Biochemist: Which surface of the target, a DUF4886 domain-containing protein from the PVC group, does this nanobody cover?

Structural biologist: A patch of charged helices and loops, along with the C-terminal tail. All structures and outcomes here are computed, and none is measured.

Biochemist: The target is MIAIIRKYAPQAEIVVHQTWAYRDDHPVGGTKGFVSTDDMYRKVRTAYDAFCQAKGVRLIPSGDAMEAARRDPAWGKFVPDPAFDPRTAVYPALPTEKRSLHSGYTWRKDPKSGAFRLGEDKFHANTQGIYLLGCVWFEFFYDTSVVGNVFVPKGVSAEDAAVLQRVAHRVVGEKQRPALLP

The starting nanobody is QVQLQESGGGLVQAGGSLKLSCTASGLLFDIIGMGWFRQIARKKREFVASIGTLGGTTNYLDSVKGRFIISRDDAKNTLYLQMNSLKPEDTAVYYCAAMDLGTVGGKRKYSLYWGQGTQVTVSS

In silico complex, binder last:
Amino acid sequence: MIAIIRKYAPQAEIVVHQTWAYRDDHPVGGTKGFVSTDDMYRKVRTAYDAFCQAKGVRLIPSGDAMEAARRDPAWGKFVPDPAFDPRTAVYPALPTEKRSLHSGYTWRKDPKSGAFRLGEDKFHANTQGIYLLGCVWFEFFYDTSVVGNVFVPKGVSAEDAAVLQRVAHRVVGEKQRPALLP
Amino acid sequence: QVQLQESGGGLVQAGGSLKLSCTASGLLFDIIGMGWFRQIARKKREFVASIGTLGGTTNYLDSVKGRFIISRDDAKNTLYLQMNSLKPEDTAVYYCAAMDLGTVGGKRKYSLYWGQGTQVTVSS
């Protein structure tokens, strides 16, 4: 695909969007070729970095940003809700999962019966995760700092937005670090 | 402002080991990379090793790869260089470096900070 695009649209820049590790409570072991979510991150990062280097294309570091947030002292890993049991939960109960960047749990309504079923999604980004990724894309494509940007979408507090802006700024800035410190 | 202080240098016999430390103070959340450089007598300062903020990306000068191990402890704001199988040609002043990332006029601004250096002497 890259060779075809370069031949027929040489004015276009090809970029690759880095995917991210599953949430820490995802049962990744055995069935996906990963032994943990930390192992998943390491393998994903290595594969995308090697591919982008070999093809001479830039990488949008979204997976690095999701990991950097988990390691940031102002954000950290998500906090599970010990009072929530997904096997016994009744609509509309949802857990309080502080600092989650992944969807977690959602109620789905059967359109025929009207019955509600609890769905699980520990890999797609939630509203806060999408905001972080948007900050990464903003810095990457506009080559400017997102720090201090006043846009805060519904579902993200101003305090959380400021932390996620700094995480995005650091990740994009590190990816573009001058060669003076290899 | 970032301030860097090295320690752990000294005299060691060839084949020996030393562990250098560099303690950083200031706005550590803006540090996007750290590393070690060295200056051998009558030569330009040369890159030795670097480590990124996620701790997964390291780079080494070819002549030290496999002998030196860079690491960082973010809880202590400290950078380390474990130097094993030391050779007389490793004799140098070792400098800690840190790259700070800021925002000026809506743009990223990179600043490189240096420590004062620590002497490593490897006798034959």

Numbering is sequential along each chain, with no antibody scheme. Mutated residues are the nanobody's, and the partners they touch are the target's. What does F29H do in CDR1?

Structural biologist: F29 rests against P73. The mutant ranks worse than the start, which remains the current lead. Histidine only grazes R166 and R170, perhaps because its smaller, more polar ring suits this pocket less well.

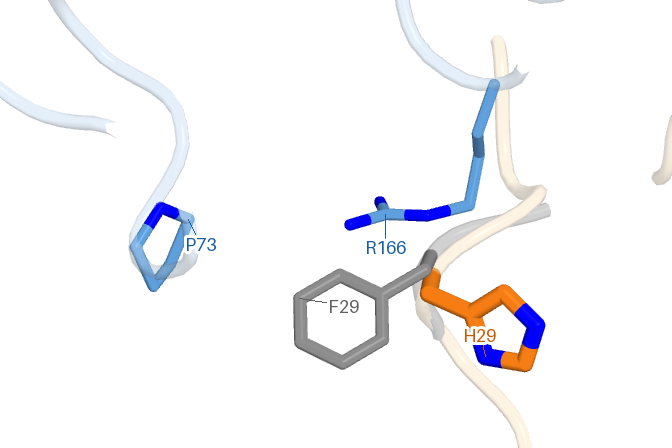
F29H near target P73 and R166, with the old side chain gray, the new one orange and target residues blue. In every panel, a dashed line is a polar contact in that particular model; some don't hold up in repeat predictions, and the text doesn't count them.

Biochemist: And R108A, in CDR3?

Structural biologist: R108 forms salt bridges with E139 and D143, lies against H169 and hydrogen-bonds to Q176. Alanine is far inferior by the score, and no reliable pose emerges. That charged network is probably an anchor.

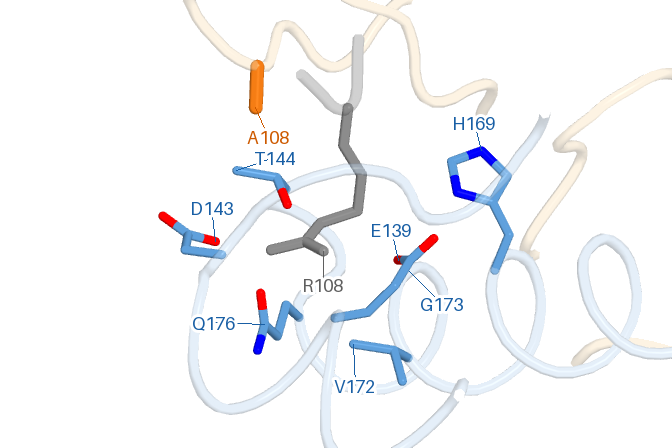
R108A overlaid on the earlier pose, near target E139, D143, H169 and Q176.

Biochemist: How about F29Y with G102N?

Structural biologist: F29 has its P73 contact, while G102 in CDR3 just brushes H169. The pair is favored by the calculation and becomes the current lead. Y29 leans on R166, and N102 makes a backbone hydrogen bond to H169. Either could be responsible.

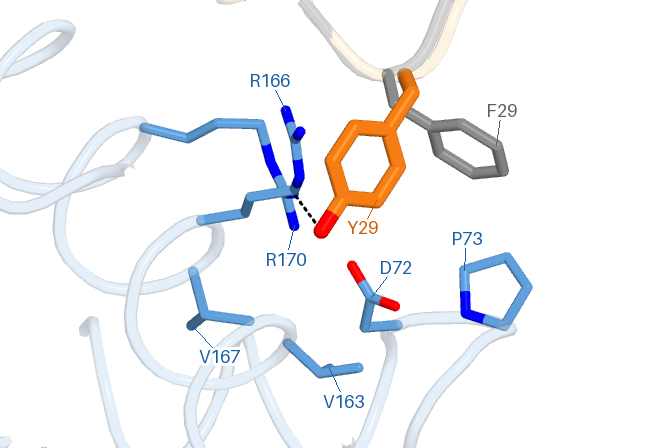
F29Y among target D72, P73, R166 and R170.

Biochemist: What about G33D with Y110M?

Structural biologist: G33 in CDR1 hardly reaches L181. Y110 in CDR3 hydrogen-bonds to the G173 backbone and covers G173, R177 and P178. This mutant ranks far worse. D33 gains a salt bridge with R177, but M110 gives up the hydrogen bond and P178. Losing the tyrosine may outweigh the new bridge, though aspartate could also hurt.

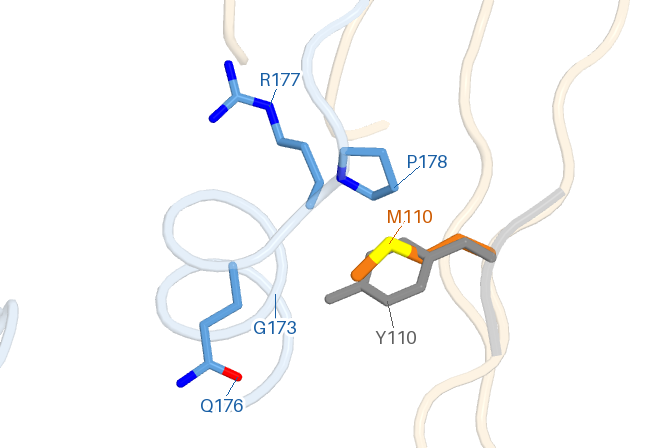
Y110M beside target G173, R177 and P178.

Biochemist: And G55L, in CDR2?

Structural biologist: G55 merely skims R45 and R71. Leucine is superior by the score and joins the current lead. It packs against D64, E174 and K175, with backbone hydrogen bonds to R45 and E174, so it plausibly fills vacant space. The nanobody's Y29 also gains a hydrogen bond to D72.

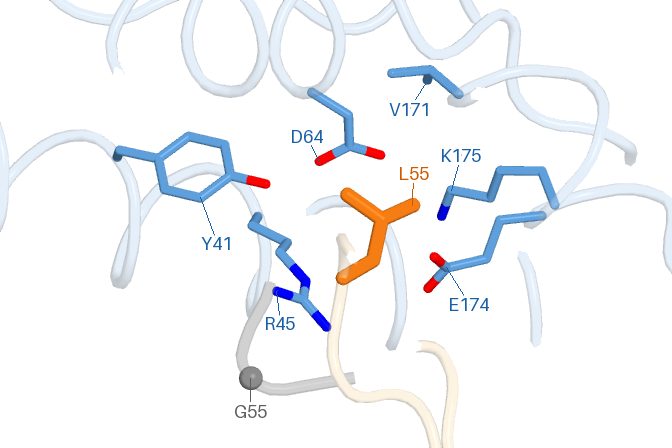
G55L near target R45, D64, E174 and K175, with the old binder overlaid on the new pose.

Biochemist: What happens with L54K and Y110L?

Structural biologist: L54 in CDR2 sits on R170 and V171, with a backbone hydrogen bond to E174. Y110 holds its usual patch and also bonds to the Q176 backbone. The calculation strongly disfavors the pair and finds no dependable pose. Lysine near R170 may be repelled, and leucine lacks tyrosine's ring and hydroxyl, but the effects can't be separated.

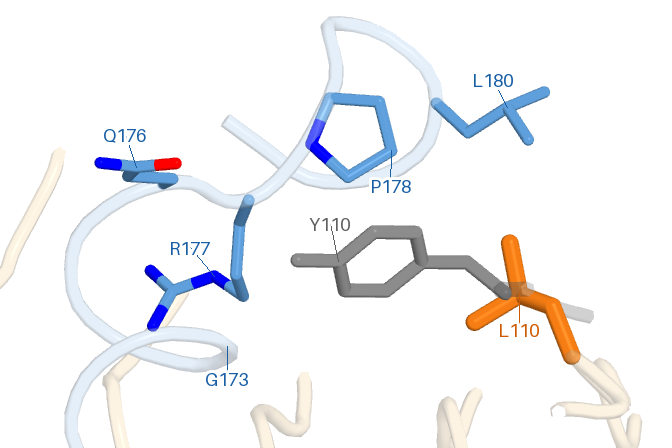
Y110L overlaid on the earlier pose, near target G173, Q176, R177 and P178.

Biochemist: And M99V, in CDR3?

Structural biologist: M99 stretches across R177, P178, L180 and L181 on the tail. Valine is predicted to be harmful. It keeps only L181, presumably being too short to reach the rest.

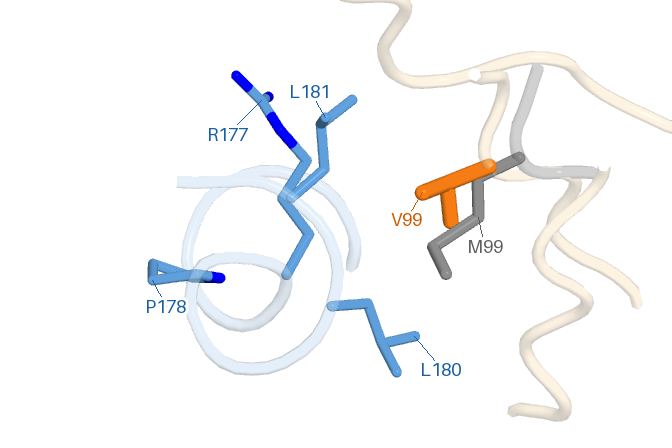
M99V against target R177, P178, L180 and L181.

Biochemist: What does D30N do in CDR1?

Structural biologist: D30 has a salt bridge with R166. The mutation is predicted to be harmless but no help, so the current lead stands. N30 has no lasting contact, suggesting that the bridge contributes little.

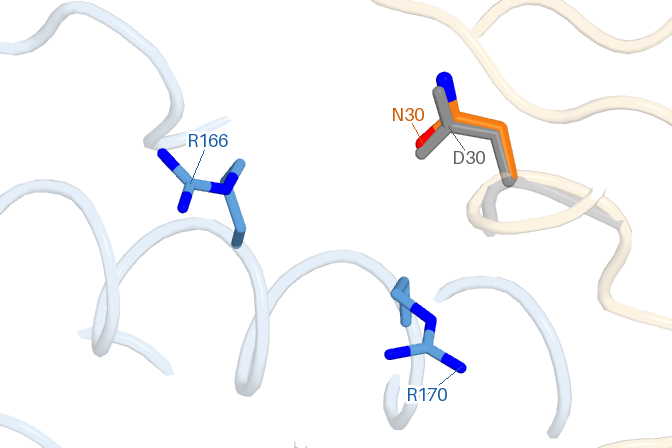
D30N near target R166 and R170.

Biochemist: How does G33R with L101V fare?

Structural biologist: G33 lightly touches R177 and L181, and L101 in CDR3 rests on H169. This mutant ranks better and takes over as the current lead. R33 forms a salt bridge with E174, hydrogen-bonds to the P182 backbone and packs against L181 and R177, despite the latter's like charge. V101 touches H169 and R170, and the nanobody's L55 now meets Y41, E67 and A68. Arginine's reach is a tempting explanation, but valine may share the credit.

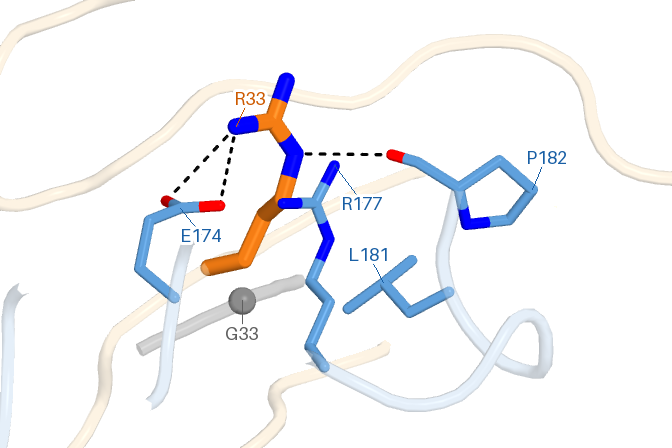
G33R among target E174, R177, L181 and P182.

Biochemist: And R33E with M99V?

Structural biologist: R33 has those contacts, and M99 spans R177, P178 and L181. The combination is inferior by the score. E33 pairs with R177 but lacks the links to E174 and P182, while V99 again keeps only L181. Since valine was unfavorable alone, the charge reversal can't take all the blame.

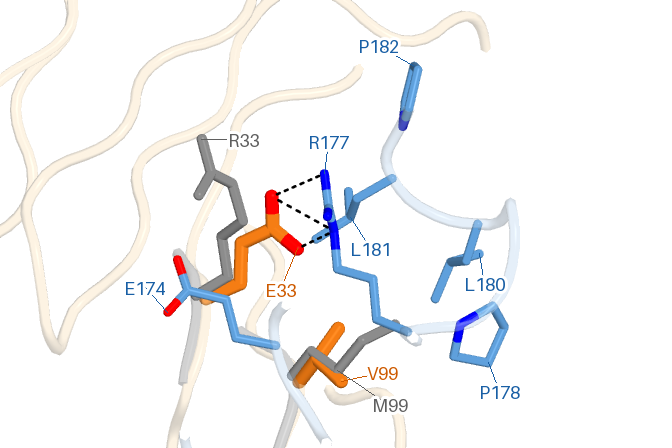
R33E and M99V near target E174, R177, L181 and P182.

Biochemist: What about R33P on its own?

Structural biologist: R33 links E174 to the tail. Proline is predicted to be very harmful. It still touches R177 and L181, but the salt bridge and the P182 hydrogen bond vanish, as do several contacts of the nanobody's Y29. Those polar links likely matter, and proline may also distort CDR1.

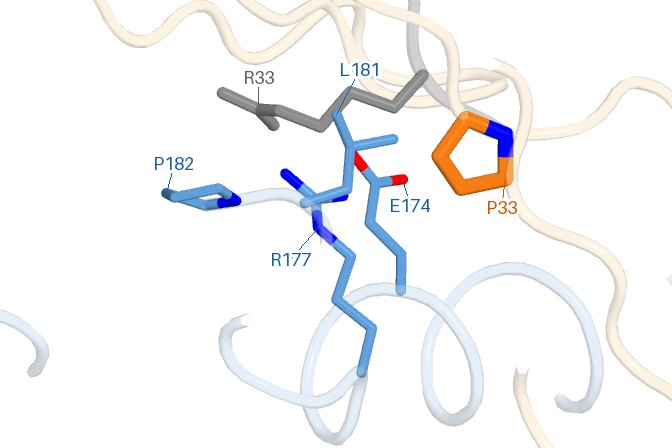
R33P near target E174, R177, L181 and P182.

Biochemist: And S50Q with L55A, both in CDR2?

Structural biologist: S50 hydrogen-bonds to the P182 backbone. L55 nestles against Y41, D64, E67 and A68, with backbone bonds to R45 and R71. The mutant is disfavored by the calculation. Q50 bonds to the P178 and L180 backbone instead, A55 touches only R45, and the nanobody's R33 loses its salt bridge. Lost packing and a shifted tail could both contribute.

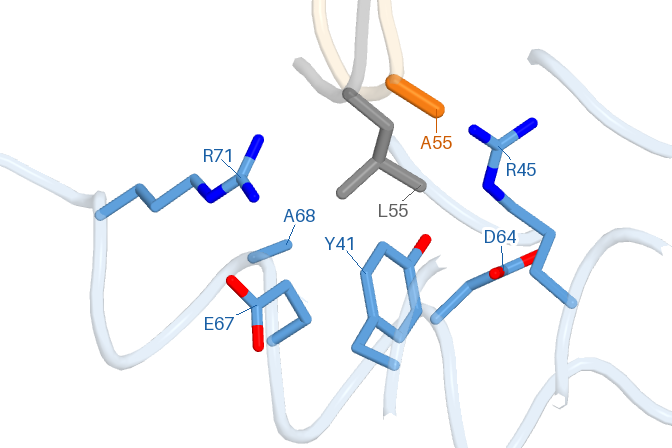
L55A among target Y41, R45, D64, E67 and A68.

Biochemist: How about I32Y with N102D?

Structural biologist: I32 in CDR1 lies on R170 and E174, and N102 has its backbone bond to H169. Together the mutations rank much worse. D102 keeps that bond, whereas Y32 trades R170 for R177 and the nanobody's Y29 loses contacts. The larger ring may displace CDR1, though the added charge isn't ruled out.

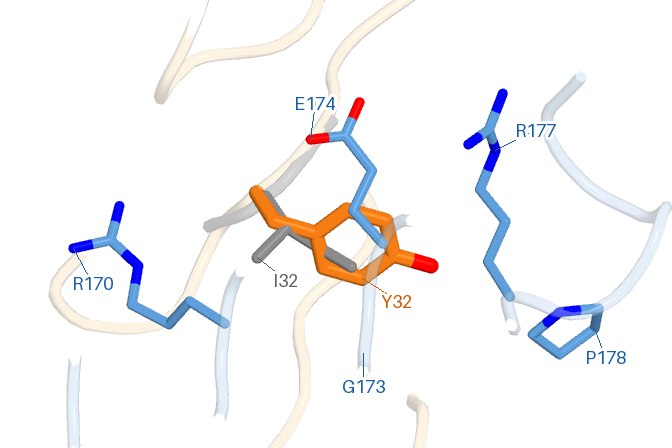
I32Y near target R170, E174 and R177.

Biochemist: And N59F with R108N?

Structural biologist: N59 in CDR2 touches P182 and hydrogen-bonds to its backbone, and R108 engages E139, D143, T144, H169 and Q176. By the score, this mutant is far inferior. F59 makes only glancing contacts, and N108 just rests on S145. Losing the salt bridges probably dominates, as alanine at 108 suggests, but phenylalanine may add to the cost.

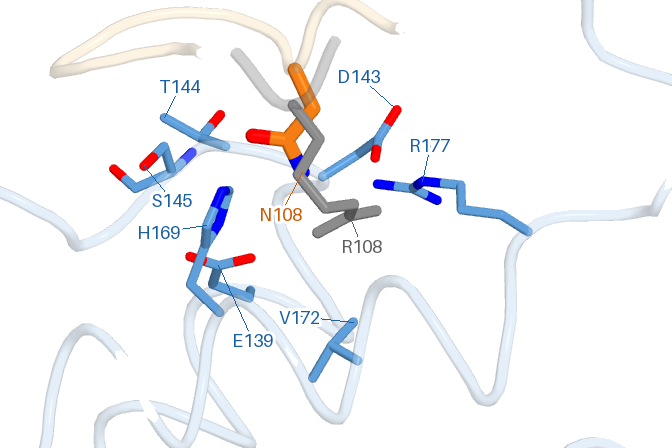
R108N near target E139, D143, S145 and H169.

Biochemist: What does Y110Q do?

Structural biologist: Y110 bonds to the G173 backbone and covers G173, R177 and P178. Glutamine is heavily disfavored by the calculation. It scarcely touches R177, so polarity alone seems no substitute for a broad ring with a hydroxyl. That also fits the methionine and leucine mutants.

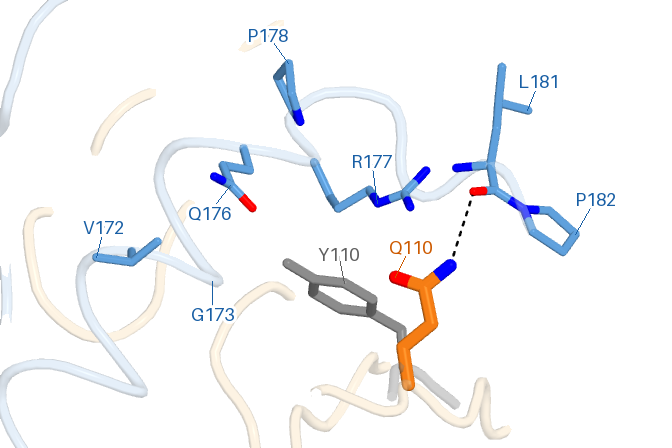
Y110Q near target G173, R177 and P178.

Biochemist: And L55I with L112Q?

Structural biologist: L55 packs on Y41, D64, E67 and A68, and L112 in CDR3 touches L181. The pair ranks worse. I55 keeps D64 but turns toward E174 and K175, while Q112 gains L180 and a hydrogen bond to the L181 backbone. The nanobody's R33 loses its salt bridge, which may matter, but the contacts don't single out either mutation.

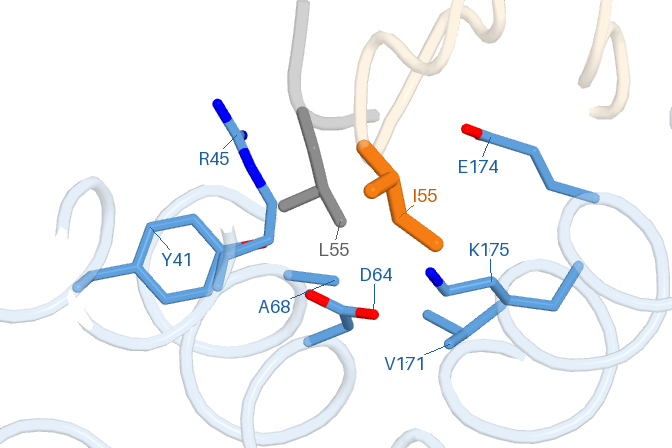
L55I near target Y41, D64, E174 and K175.

Biochemist: What about S50N with G106I?

Structural biologist: S50 bonds to P182, and G106 in CDR3 makes backbone hydrogen bonds with T144 and S145. The prediction is that this pair is harmful. N50 shifts to P178 and L180, I106 loses T144, and the nanobody's R33 again loses its salt bridge. Small residues may fit better at one or both sites.

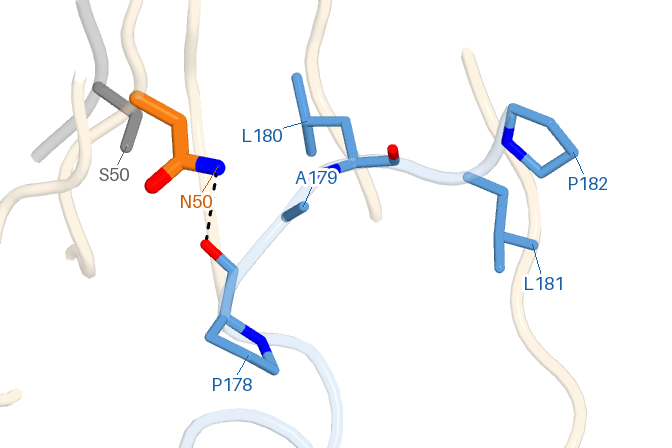
S50N beside target P178, L180 and P182.

Biochemist: Which design is best overall?

Structural biologist: The current lead, carrying F29Y, G33R, G55L, L101V and G102N. It ranks far better than the start, with a confidently predicted interface. Its sequence is QVQLQESGGGLVQAGGSLKLSCTASGLLYDIIRMGWFRQIARKKREFVASIGTLLGTTNYLDSVKGRFIISRDDAKNTLYLQMNSLKPEDTAVYYCAAMDVNTVGGKRKYSLYWGQGTQVTVSS

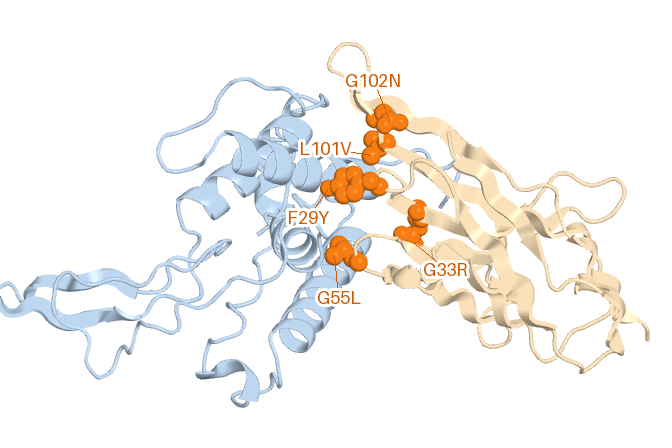
The final complex, with the target pale blue, the binder pale orange and side chains that differ from the start as orange spheres.

Biochemist: So what does this target want from a binder?

Structural biologist: The predictions most clearly favor two CDR3 anchors: arginine at 108 for the target's E139 and D143, and tyrosine at 110 for its G173, R177 and P178. They also favor a long methionine at 99 along the tail and leucine at 55 against the helices.

Arginine at 33, bridging E174 and the tail, and tyrosine at 29, near D72 and R170, look useful, though each arrived with a second mutation. Paired mutants give weaker support for keeping I32, S50, L54, N59 and G106, while the nanobody's charge at 30 appears dispensable.

The calculations argue against replacing either anchor, shortening 99, or putting histidine at 29 or proline at 33. A new salt bridge or hydrogen bond does not guarantee better predicted binding when established contacts are lost along the way.